The target is a MORN repeat protein from Microbacterium barkeri.

Target sequence: MSRPLPEQEALAVPDGVYYAVFDDQGEPGTPLSQRGIFTTWTFEGAAVDFGEFECTEERPLFERSGEIVGQSVRWNSYDGETPILTPHEDGSVGVEDMYDTFVLFPDGSPEADDVKARVAANPACAG

Starting nanobody, numbered sequentially rather than by an antibody scheme: DVQLQASGGGSVQAGGSLRLSCVASQNIKFFFNLGWYRQVPGSQRERVALISDDDKDYAGSVEGRFTISRDNAKNSIYLQMNNLKPEDSAVYYCRAGGLRGYWGQGTQVTVSS

Backbone model:
Amino acid sequence: MSRPLPEQEALAVPDGVYYAVFDDQGEPGTPLSQRGIFTTWTFEGAAVDFGEFECTEERPLFERSGEIVGQSVRWNSYDGETPILTPHEDGSVGVEDMYDTFVLFPDGSPEADDVKARVAANPACAG
Amino acid sequence: DVQLQASGGGSVQAGGSLRLSCVASQNIKFFFNLGWYRQVPGSQRERVALISDDDKDYAGSVEGRFTISRDNAKNSIYLQMNNLKPEDSAVYYCRAGGLRGYWGQGTQVTVSS
């Protein structure tokens, strides 16, 4: 029995944890400004784990897994709109979503460090 | 950009009922899930109820007393709260989205003994 060919070769995103950075950081109603809410995407090969957390990764608000197919992510147990990924030369990854566009920055980058620092400084997270 | 407006909070005696509403600026049928969370000052935000298409999920402390629902035509999410208890007092927040959570400003619920 022949093995099915991949529909498209998965986009290569270096393995690791990435922090989402939105261009309206600090605006009222944004996750970070409101309660120290931050979002991570973890890549391992084509596997993707998404998480939204309050103050620490031990306090998940919403989580979902999926995989990279072509330039998009197909989420497990969801057949709606799939985000499109655009890797950048600086190691960040652009994400196009139905309502918004944002950027994933790898752990260790200045942008990821800024997210962590702003979460740590958020009054809602003092406790 | 997605905006959410929560309303329907207020003061009520224990045993009473309230219905919270949350109106979205965008079509809610396209979100992964829709939900209600609550928070007492100084405490962690608690997930109260989620709705995802056909599935509803509730925190154990509210199961049987609270009902989440949606009206796609009105871009609205509701939380019917019955048999309210003083420990239900909190600011209630609606959430919509998936990859980026969009949060309402919150509406205060106060339940008196």

Every structure and outcome here is a computed prediction, not an experimental measurement.

What does p.Gly98Arg do in the binder's CDR3, where the glycine only grazes target Phe50 and Phe62?

Result: The design scores above the starting nanobody and becomes the reference. Arg98 forms a salt bridge with target Asp97, hydrogen-bonds to target Tyr78 and the Glu81 backbone, and packs against target Tyr99. A long, positive side chain probably reaches acidic and polar partners that glycine cannot.

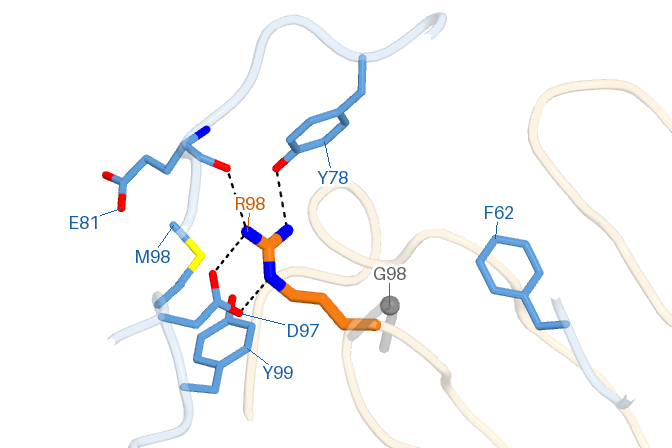
p.Gly98Arg near target Tyr78, Glu81, Asp97 and Tyr99, with the old side chain gray, the new one orange and target residues blue. Dashes in these pictures mark polar contacts in a single prediction; the discussion ignores those that don't recur across predictions.

How does p.Phe32Tyr/p.Arg95Thr/p.Leu99Phe fare? In CDR1, Phe32 rests on target Phe62, Arg64, Trp75 and Tyr78. In CDR3, Arg95 pairs with target Glu52, and Leu99 fills a pocket of target Trp41, Phe50, Trp75, Pro83, Asp97 and Phe102.

Result: Predicted binding weakens sharply. Phe99 keeps the pocket contacts, but Tyr32 loses target Phe62 and Thr95 has no steady partner. The missing salt bridge is a plausible cause, though not isolated.

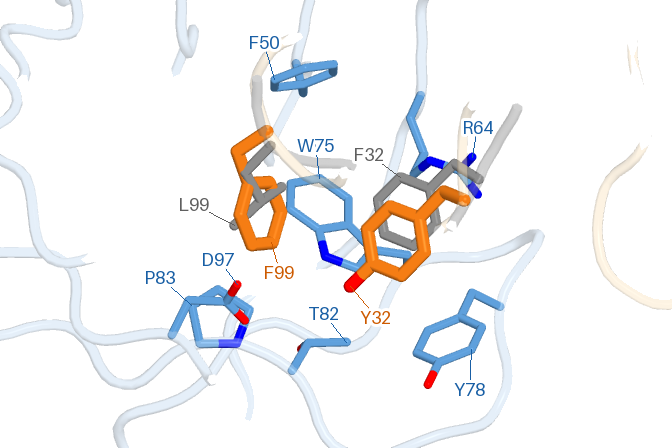
p.Leu99Phe and p.Phe32Tyr among target Phe50, Arg64, Trp75 and Tyr78.

What follows from p.Arg98Thr, which replaces the binder's link to target Tyr78, Glu81 and Asp97?

Result: It scores below the reference. Thr98 packs on target Tyr99 and hydrogen-bonds to target Asp100, but seems too short, and lacks the charge, to do arginine's job.

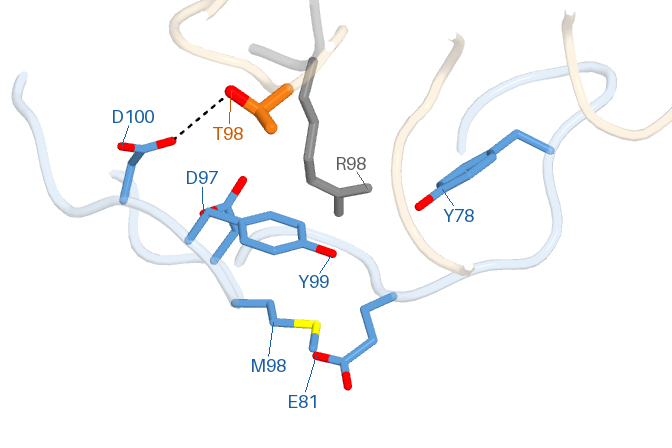
p.Arg98Thr beside target Tyr78, Glu81, Asp97 and Asp100.

What about p.Asn33Ala/p.Leu99Lys/p.Tyr102His? Binder Asn33 touches target Phe62, Leu99 occupies the pocket, and Tyr102 in CDR3 hydrogen-bonds to target Asp100.

Result: The complex is predicted to be greatly destabilized, and no reliable binding pose emerges. Lysine's charge in a largely aromatic pocket is a suspect, but the other mutations may contribute.

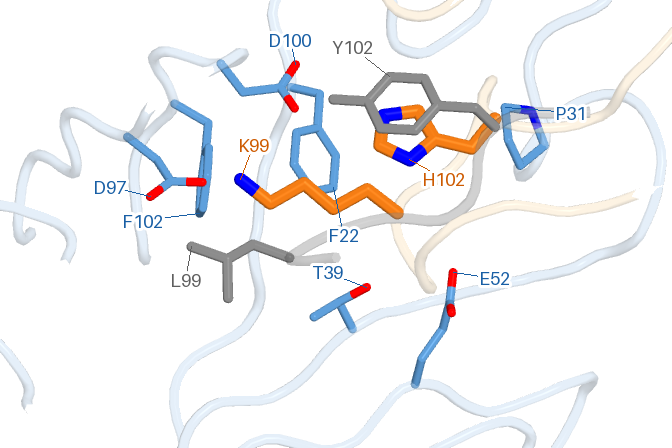
p.Leu99Lys and p.Tyr102His, overlaid on the reference pose, near target Asp97, Asp100 and Phe102.

Where does p.Asp53Gly/p.Arg100Thr/p.Gly101Lys lead? Asp53 in CDR2 pairs with target Arg64. In CDR3, Arg100 packs on target Phe22 and forms salt bridges with target Asp24 and Asp100, while Gly101 brushes target Pro31 and Glu52.

Result: The design scores far below the reference and cannot be placed with confidence. Removing charge partners while adding bulk at a glycine could explain this.

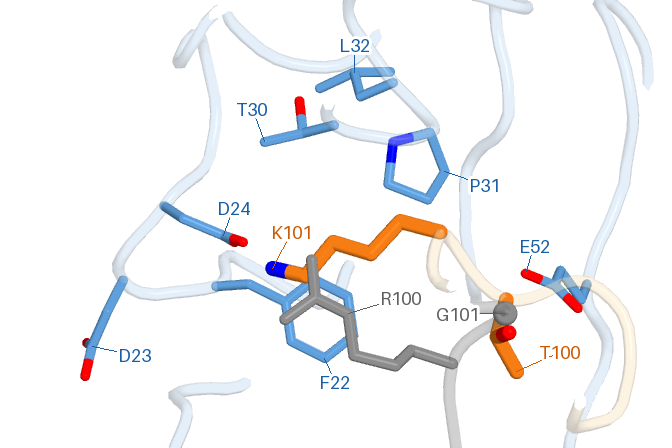
p.Arg100Thr and p.Gly101Lys, overlaid on the reference pose, near target Phe22, Asp24, Pro31 and Glu52.

What comes of p.Asp53Glu/p.Arg98Gly/p.Gly101Ala? These binder residues respectively pair with target Arg64, pair with target Asp97, and lightly touch target Pro31 and Glu52.

Result: Binding is predicted to be much weaker. Glu53 keeps its charge yet loses the salt bridge, merely skimming target Asp79. Gly98 gives up arginine's network, and Ala101 only brushes target Glu52. Undoing the earlier gain at position 98 likely accounts for part of the drop.

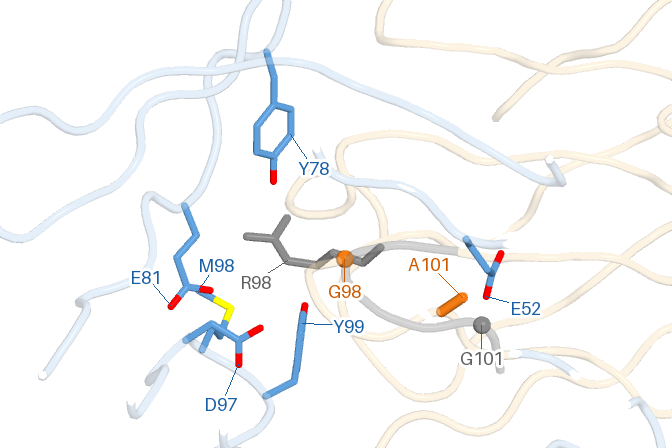
p.Arg98Gly and p.Gly101Ala near target Glu52, Tyr78, Glu81 and Asp97.

How does the binder respond to p.Phe30Arg/p.Asn33Thr/p.Leu99Phe? In CDR1, Phe30 lies against target Met98 and Tyr99, and Asn33 against target Phe62. Leu99 is the pocket residue.

Result: This scores far below the reference, with no dependable pose. There are no trustworthy contacts to show which mutation is responsible.

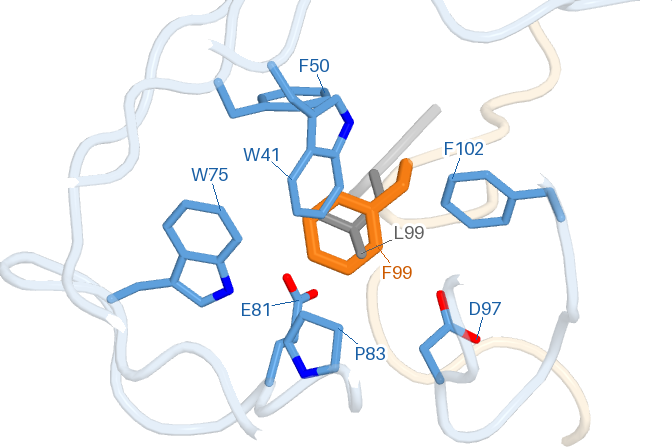
p.Leu99Phe among target Trp41, Phe50, Trp75 and Phe102.

What is the effect of p.Phe31Glu/p.Phe32Trp/p.Tyr102Met? Binder Phe31 packs on target Tyr99, Phe32 covers the patch around target Phe62 and Tyr78, and Tyr102 bonds to target Asp100.

Result: The mutations are predicted to destabilize the complex. The pose shifts, and Glu31 hydrogen-bonds to target Tyr99, but Trp32 leaves its patch for that same tyrosine and Met102 finds no lasting contact. Tryptophan may fit the patch poorly.

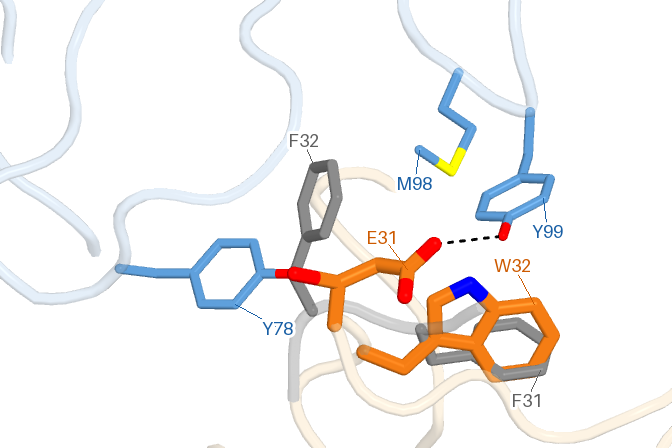
p.Phe32Trp and p.Phe31Glu near target Tyr78, Met98 and Tyr99, with the old binder overlaid on the new pose.

What does p.Phe32Leu do alone, at the binder's contact with target Phe62, Arg64, Trp75 and Tyr78?

Result: Predicted binding weakens greatly. Leu32 retains only target Tyr78, and binder Arg98 loses its hydrogen bond to that residue while gaining a salt bridge with target Glu81. Being hydrophobic is apparently not enough: the side chain must also span the patch.

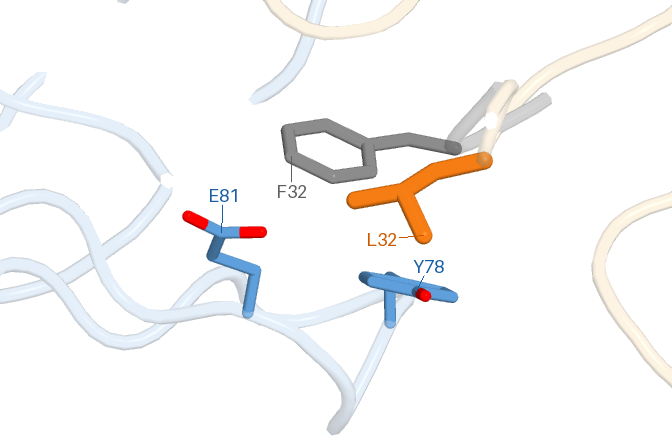
p.Phe32Leu near target Tyr78 and Glu81, with the old binder overlaid on the new pose.

And p.Phe32Met/p.Asn33Ser/p.Arg98Lys? Binder Phe32 spans that patch, Asn33 touches target Phe62, and Arg98 links target Tyr78, Glu81 and Asp97.

Result: The design scores about level with the reference, which stays. Met32 keeps all of phenylalanine's partners, Ser33 still touches target Phe62, and Lys98 retains the bonds to target Asp97 and the Glu81 backbone. Methionine's flexible reach and lysine's charge seem to preserve what matters.

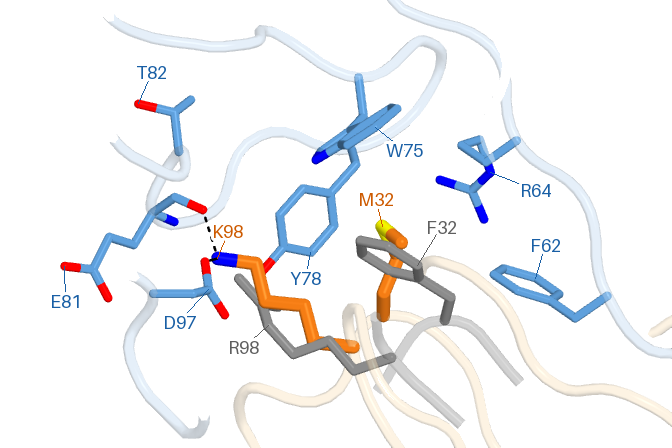
p.Arg98Lys and p.Phe32Met among target Phe62, Arg64, Trp75, Tyr78 and Asp97.

What happens with p.Arg98Trp, which puts a large ring system in place of target Asp97's salt-bridge partner?

Result: It is predicted to weaken binding. In a shifted pose, Trp98 packs on target Trp75, Glu81 and Asp97 without arginine's polar bonds. Taken with glycine, threonine and lysine, this suggests the position needs positive charge as well as length.

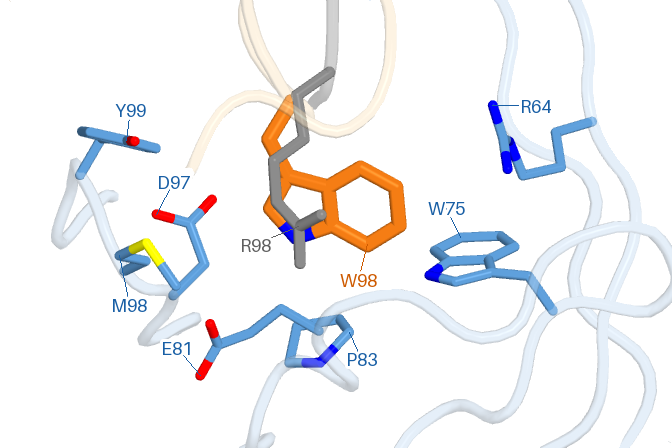
p.Arg98Trp beside target Trp75, Glu81 and Asp97.

How does p.Leu99Arg fare in the pocket, where the binder's leucine touches both the target's aromatic rings and its Asp97?

Result: The design falls far below the reference and yields no credible pose. Burying a charge among those rings probably costs more than the nearby aspartate can repay.

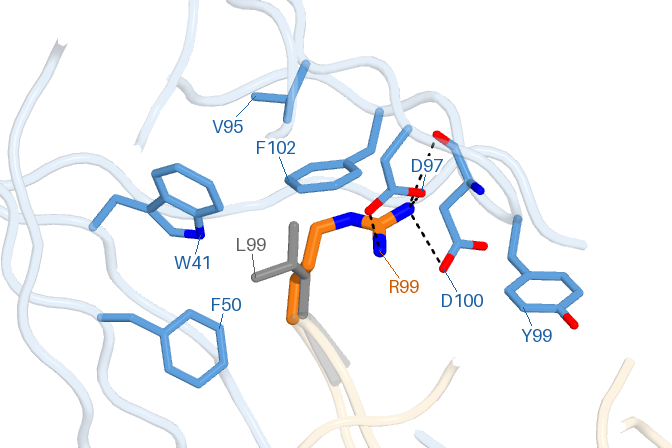
p.Leu99Arg among target Trp41, Phe50, Asp97 and Phe102.

What about p.Phe30Trp/p.Gly97Ala/p.Leu99Tyr? Binder Phe30 packs on target Met98 and Tyr99, Gly97 in CDR3 has no steady partner, and Leu99 fills the pocket.

Result: The trio is predicted to stabilize the complex, and this design becomes the reference. The pose shifts. Trp30 extends its packing to target Tyr78 and Gly80, and Ala97 grazes target Glu52. Binder Tyr99 keeps the pocket contacts and adds a hydrogen bond to target Trp75. Broader packing and an uncharged polar group may both help, though their shares cannot be separated.

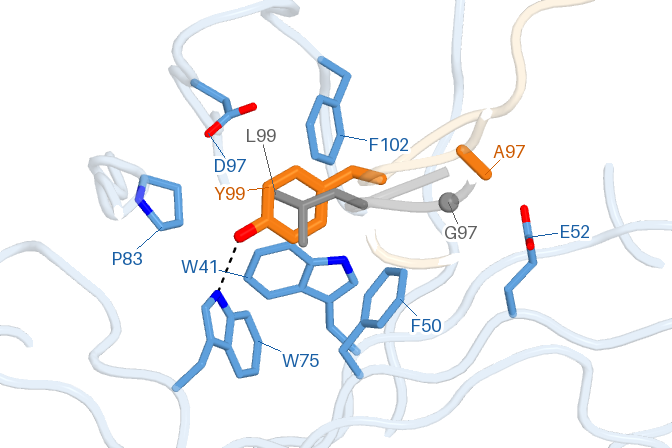
p.Leu99Tyr and p.Gly97Ala near target Trp41, Phe50, Glu52 and Trp75.

What does p.Ser52Ala/p.Asp55Arg/p.Lys56Ile do in CDR2? Ser52 packs on target Phe62, while Asp55 and Lys56 make no steady target contact.

Result: The design scores above the reference and replaces it. Arg55 lies against target Arg59 and hydrogen-bonds to the backbone of target Pro60 and Leu61. Ala52 barely reaches the target, and Ile56 has no steady partner. Binder Asn33 also gains a hydrogen bond to target Glu52. The new bonds plausibly outweigh the repulsion between the arginines, though no mutation is tested alone.

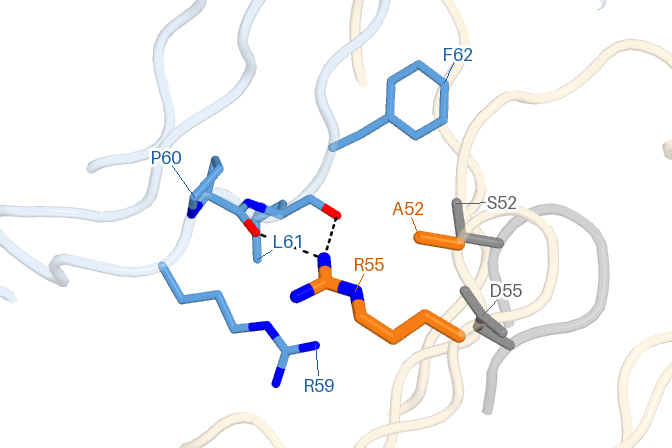
p.Asp55Arg and p.Ser52Ala beside target Arg59, Pro60, Leu61 and Phe62.

How does p.Lys29Ser/p.Trp30Lys/p.Asn33Thr compare? In CDR1, Lys29 has no steady partner, Trp30 packs on target Tyr78, Gly80 and Met98, and Asn33 bonds to target Glu52.

Result: Predicted binding is essentially unchanged, and the reference stays. Ser29 remains unengaged, Lys30 makes a backbone hydrogen bond to target Tyr78, and Thr33 packs on target Phe62. These positions appear able to trade one contact for another.

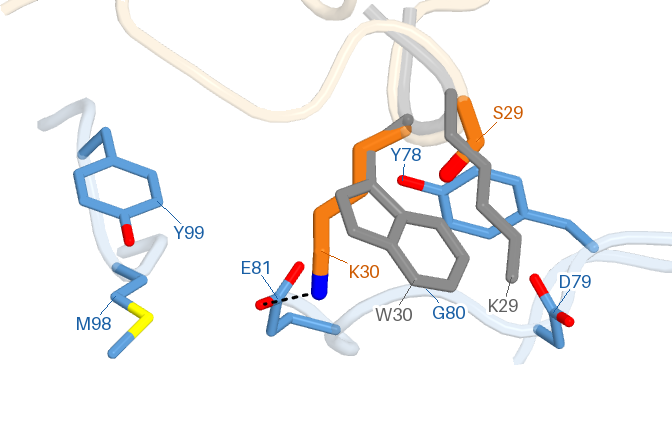
p.Trp30Lys and p.Lys29Ser near target Tyr78, Gly80 and Met98.

What follows from p.Tyr99Arg, where the binder's tyrosine fills the pocket and bonds to target Trp75?

Result: A large destabilization is predicted. Arg99 forms salt bridges with target Asp79 and Asp97 but loses target Trp41 and Pro83, while binder Phe32 and Arg98 lose contacts with target Tyr78. New salt bridges apparently cannot replace a well-filled pocket.

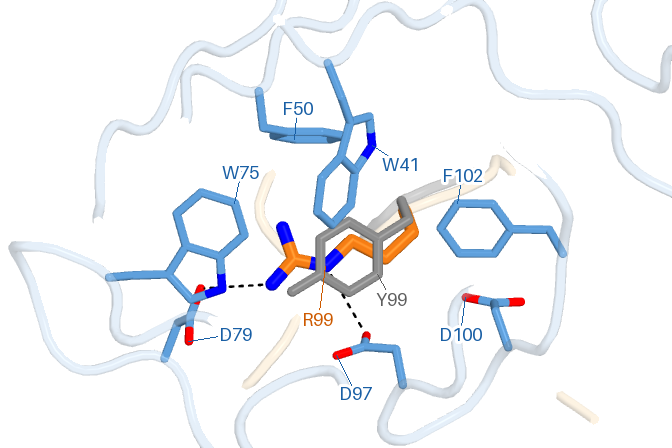
p.Tyr99Arg among target Trp41, Trp75, Asp79 and Asp97.

Where does p.Asp53Tyr/p.Arg95His/p.Arg100Trp lead? Binder Asp53 pairs with target Arg64, Arg95 with target Glu52, and Arg100 with target Asp24 and Asp100.

Result: It scores far below the reference. In a shifted pose, Tyr53 hydrogen-bonds to target Asp79, His95 hydrogen-bonds to target Glu52, and Trp100 packs on target Phe22, Pro31 and Asp100. The salt bridges at these positions are gone, and the new contacts seem poor substitutes.

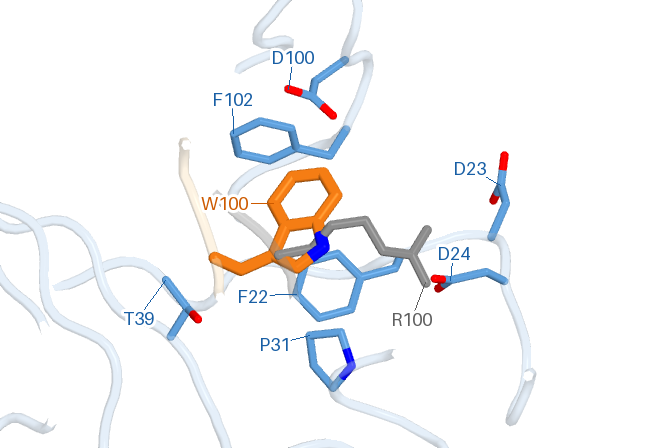
p.Arg100Trp near target Phe22, Asp24, Pro31 and Asp100.

What comes of p.Asp57Glu/p.Arg100Tyr/p.Tyr102Glu? Asp57 in CDR2 pairs with target Arg59, Arg100 with target Asp24 and Asp100, and Tyr102 hydrogen-bonds to target Asp100.

Result: Binding is predicted to weaken substantially. The pose moves, Glu57 loses its partner, Tyr100 packs on target Phe22, Leu32 and Ile37, and Glu102 pairs with target Arg35. Leaving the target's aspartates without these partners is a likely contributor.

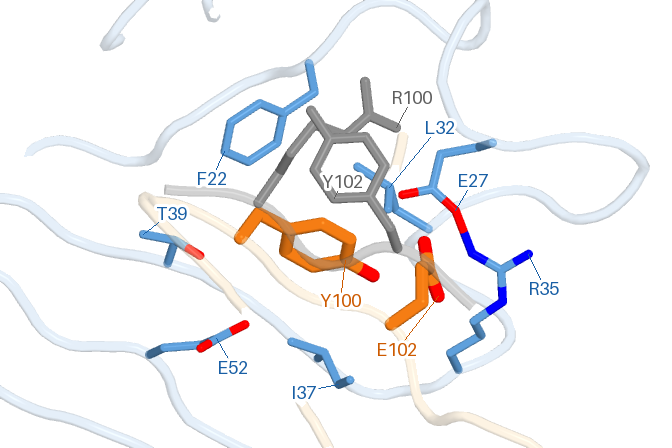
p.Arg100Tyr and p.Tyr102Glu near target Phe22, Leu32, Arg35 and Ile37.

What is the effect of p.Ala52Met/p.Ala97Thr/p.Tyr102Gly? Binder Ala52 skims target Leu61 and Phe62, Ala97 skims target Glu52, and Tyr102 bonds to target Asp100.

Result: The design scores below the reference. Met52 packs on target Phe62 and Thr97 still only grazes target Glu52, while Gly102 loses the hydrogen bond. The pose also shifts, pulling binder Val2 and Gln26 off target Tyr99. These losses may outweigh the added packing.

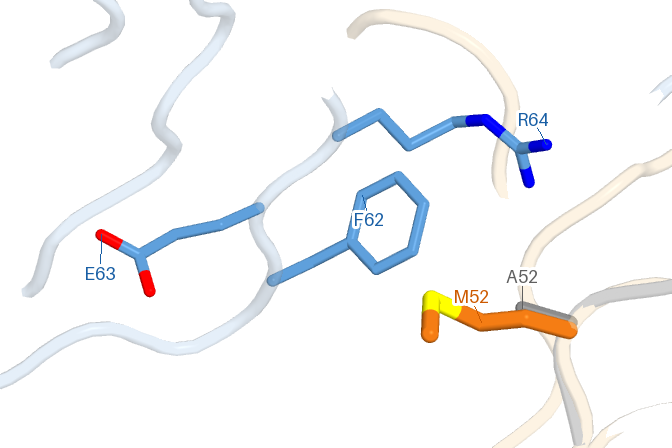
p.Ala52Met beside target Phe62, Glu63 and Arg64, with the old binder overlaid on the new pose.

The best design overall carries p.Phe30Trp/p.Ser52Ala/p.Asp55Arg/p.Lys56Ile/p.Gly97Ala/p.Gly98Arg/p.Leu99Tyr. It scores far above the start, and its interface is predicted with confidence.

Final sequence: DVQLQASGGGSVQAGGSLRLSCVASQNIKWFFNLGWYRQVPGSQRERVALIADDRIDYAGSVEGRFTISRDNAKNSIYLQMNNLKPEDSAVYYCRAARYRGYWGQGTQVTVSS

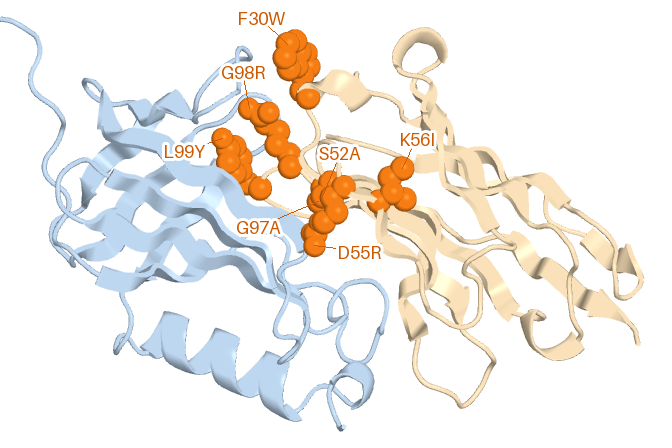
The whole final complex, with the target pale blue, the binder pale orange and side chains that differ from the start as orange spheres.

The predictions favor an interface built on CDR3, with support from CDR1 and CDR2. Binder position 99 needs an uncharged side chain, such as tyrosine or leucine, in the pocket of target Trp41, Phe50, Trp75 and Phe102. Position 98 needs a long, positive one that reaches target Asp97. Position 32 needs to span target Phe62 and Tyr78, as phenylalanine does and methionine apparently can.

Evidence from combined mutations also favors keeping binder Arg95 for target Glu52, Arg100 for target Asp24 and Asp100, Asp53 for target Arg64, and Tyr102 for target Asp100. Binder Arg55 offers useful-looking bonds to the target backbone at Pro60 and Leu61, while positions 29, 30 and 33 seem more forgiving. The predictions disfavor a positive charge at binder position 99, leucine at 32, neutral residues at 98, and trading established salt bridges for bulk.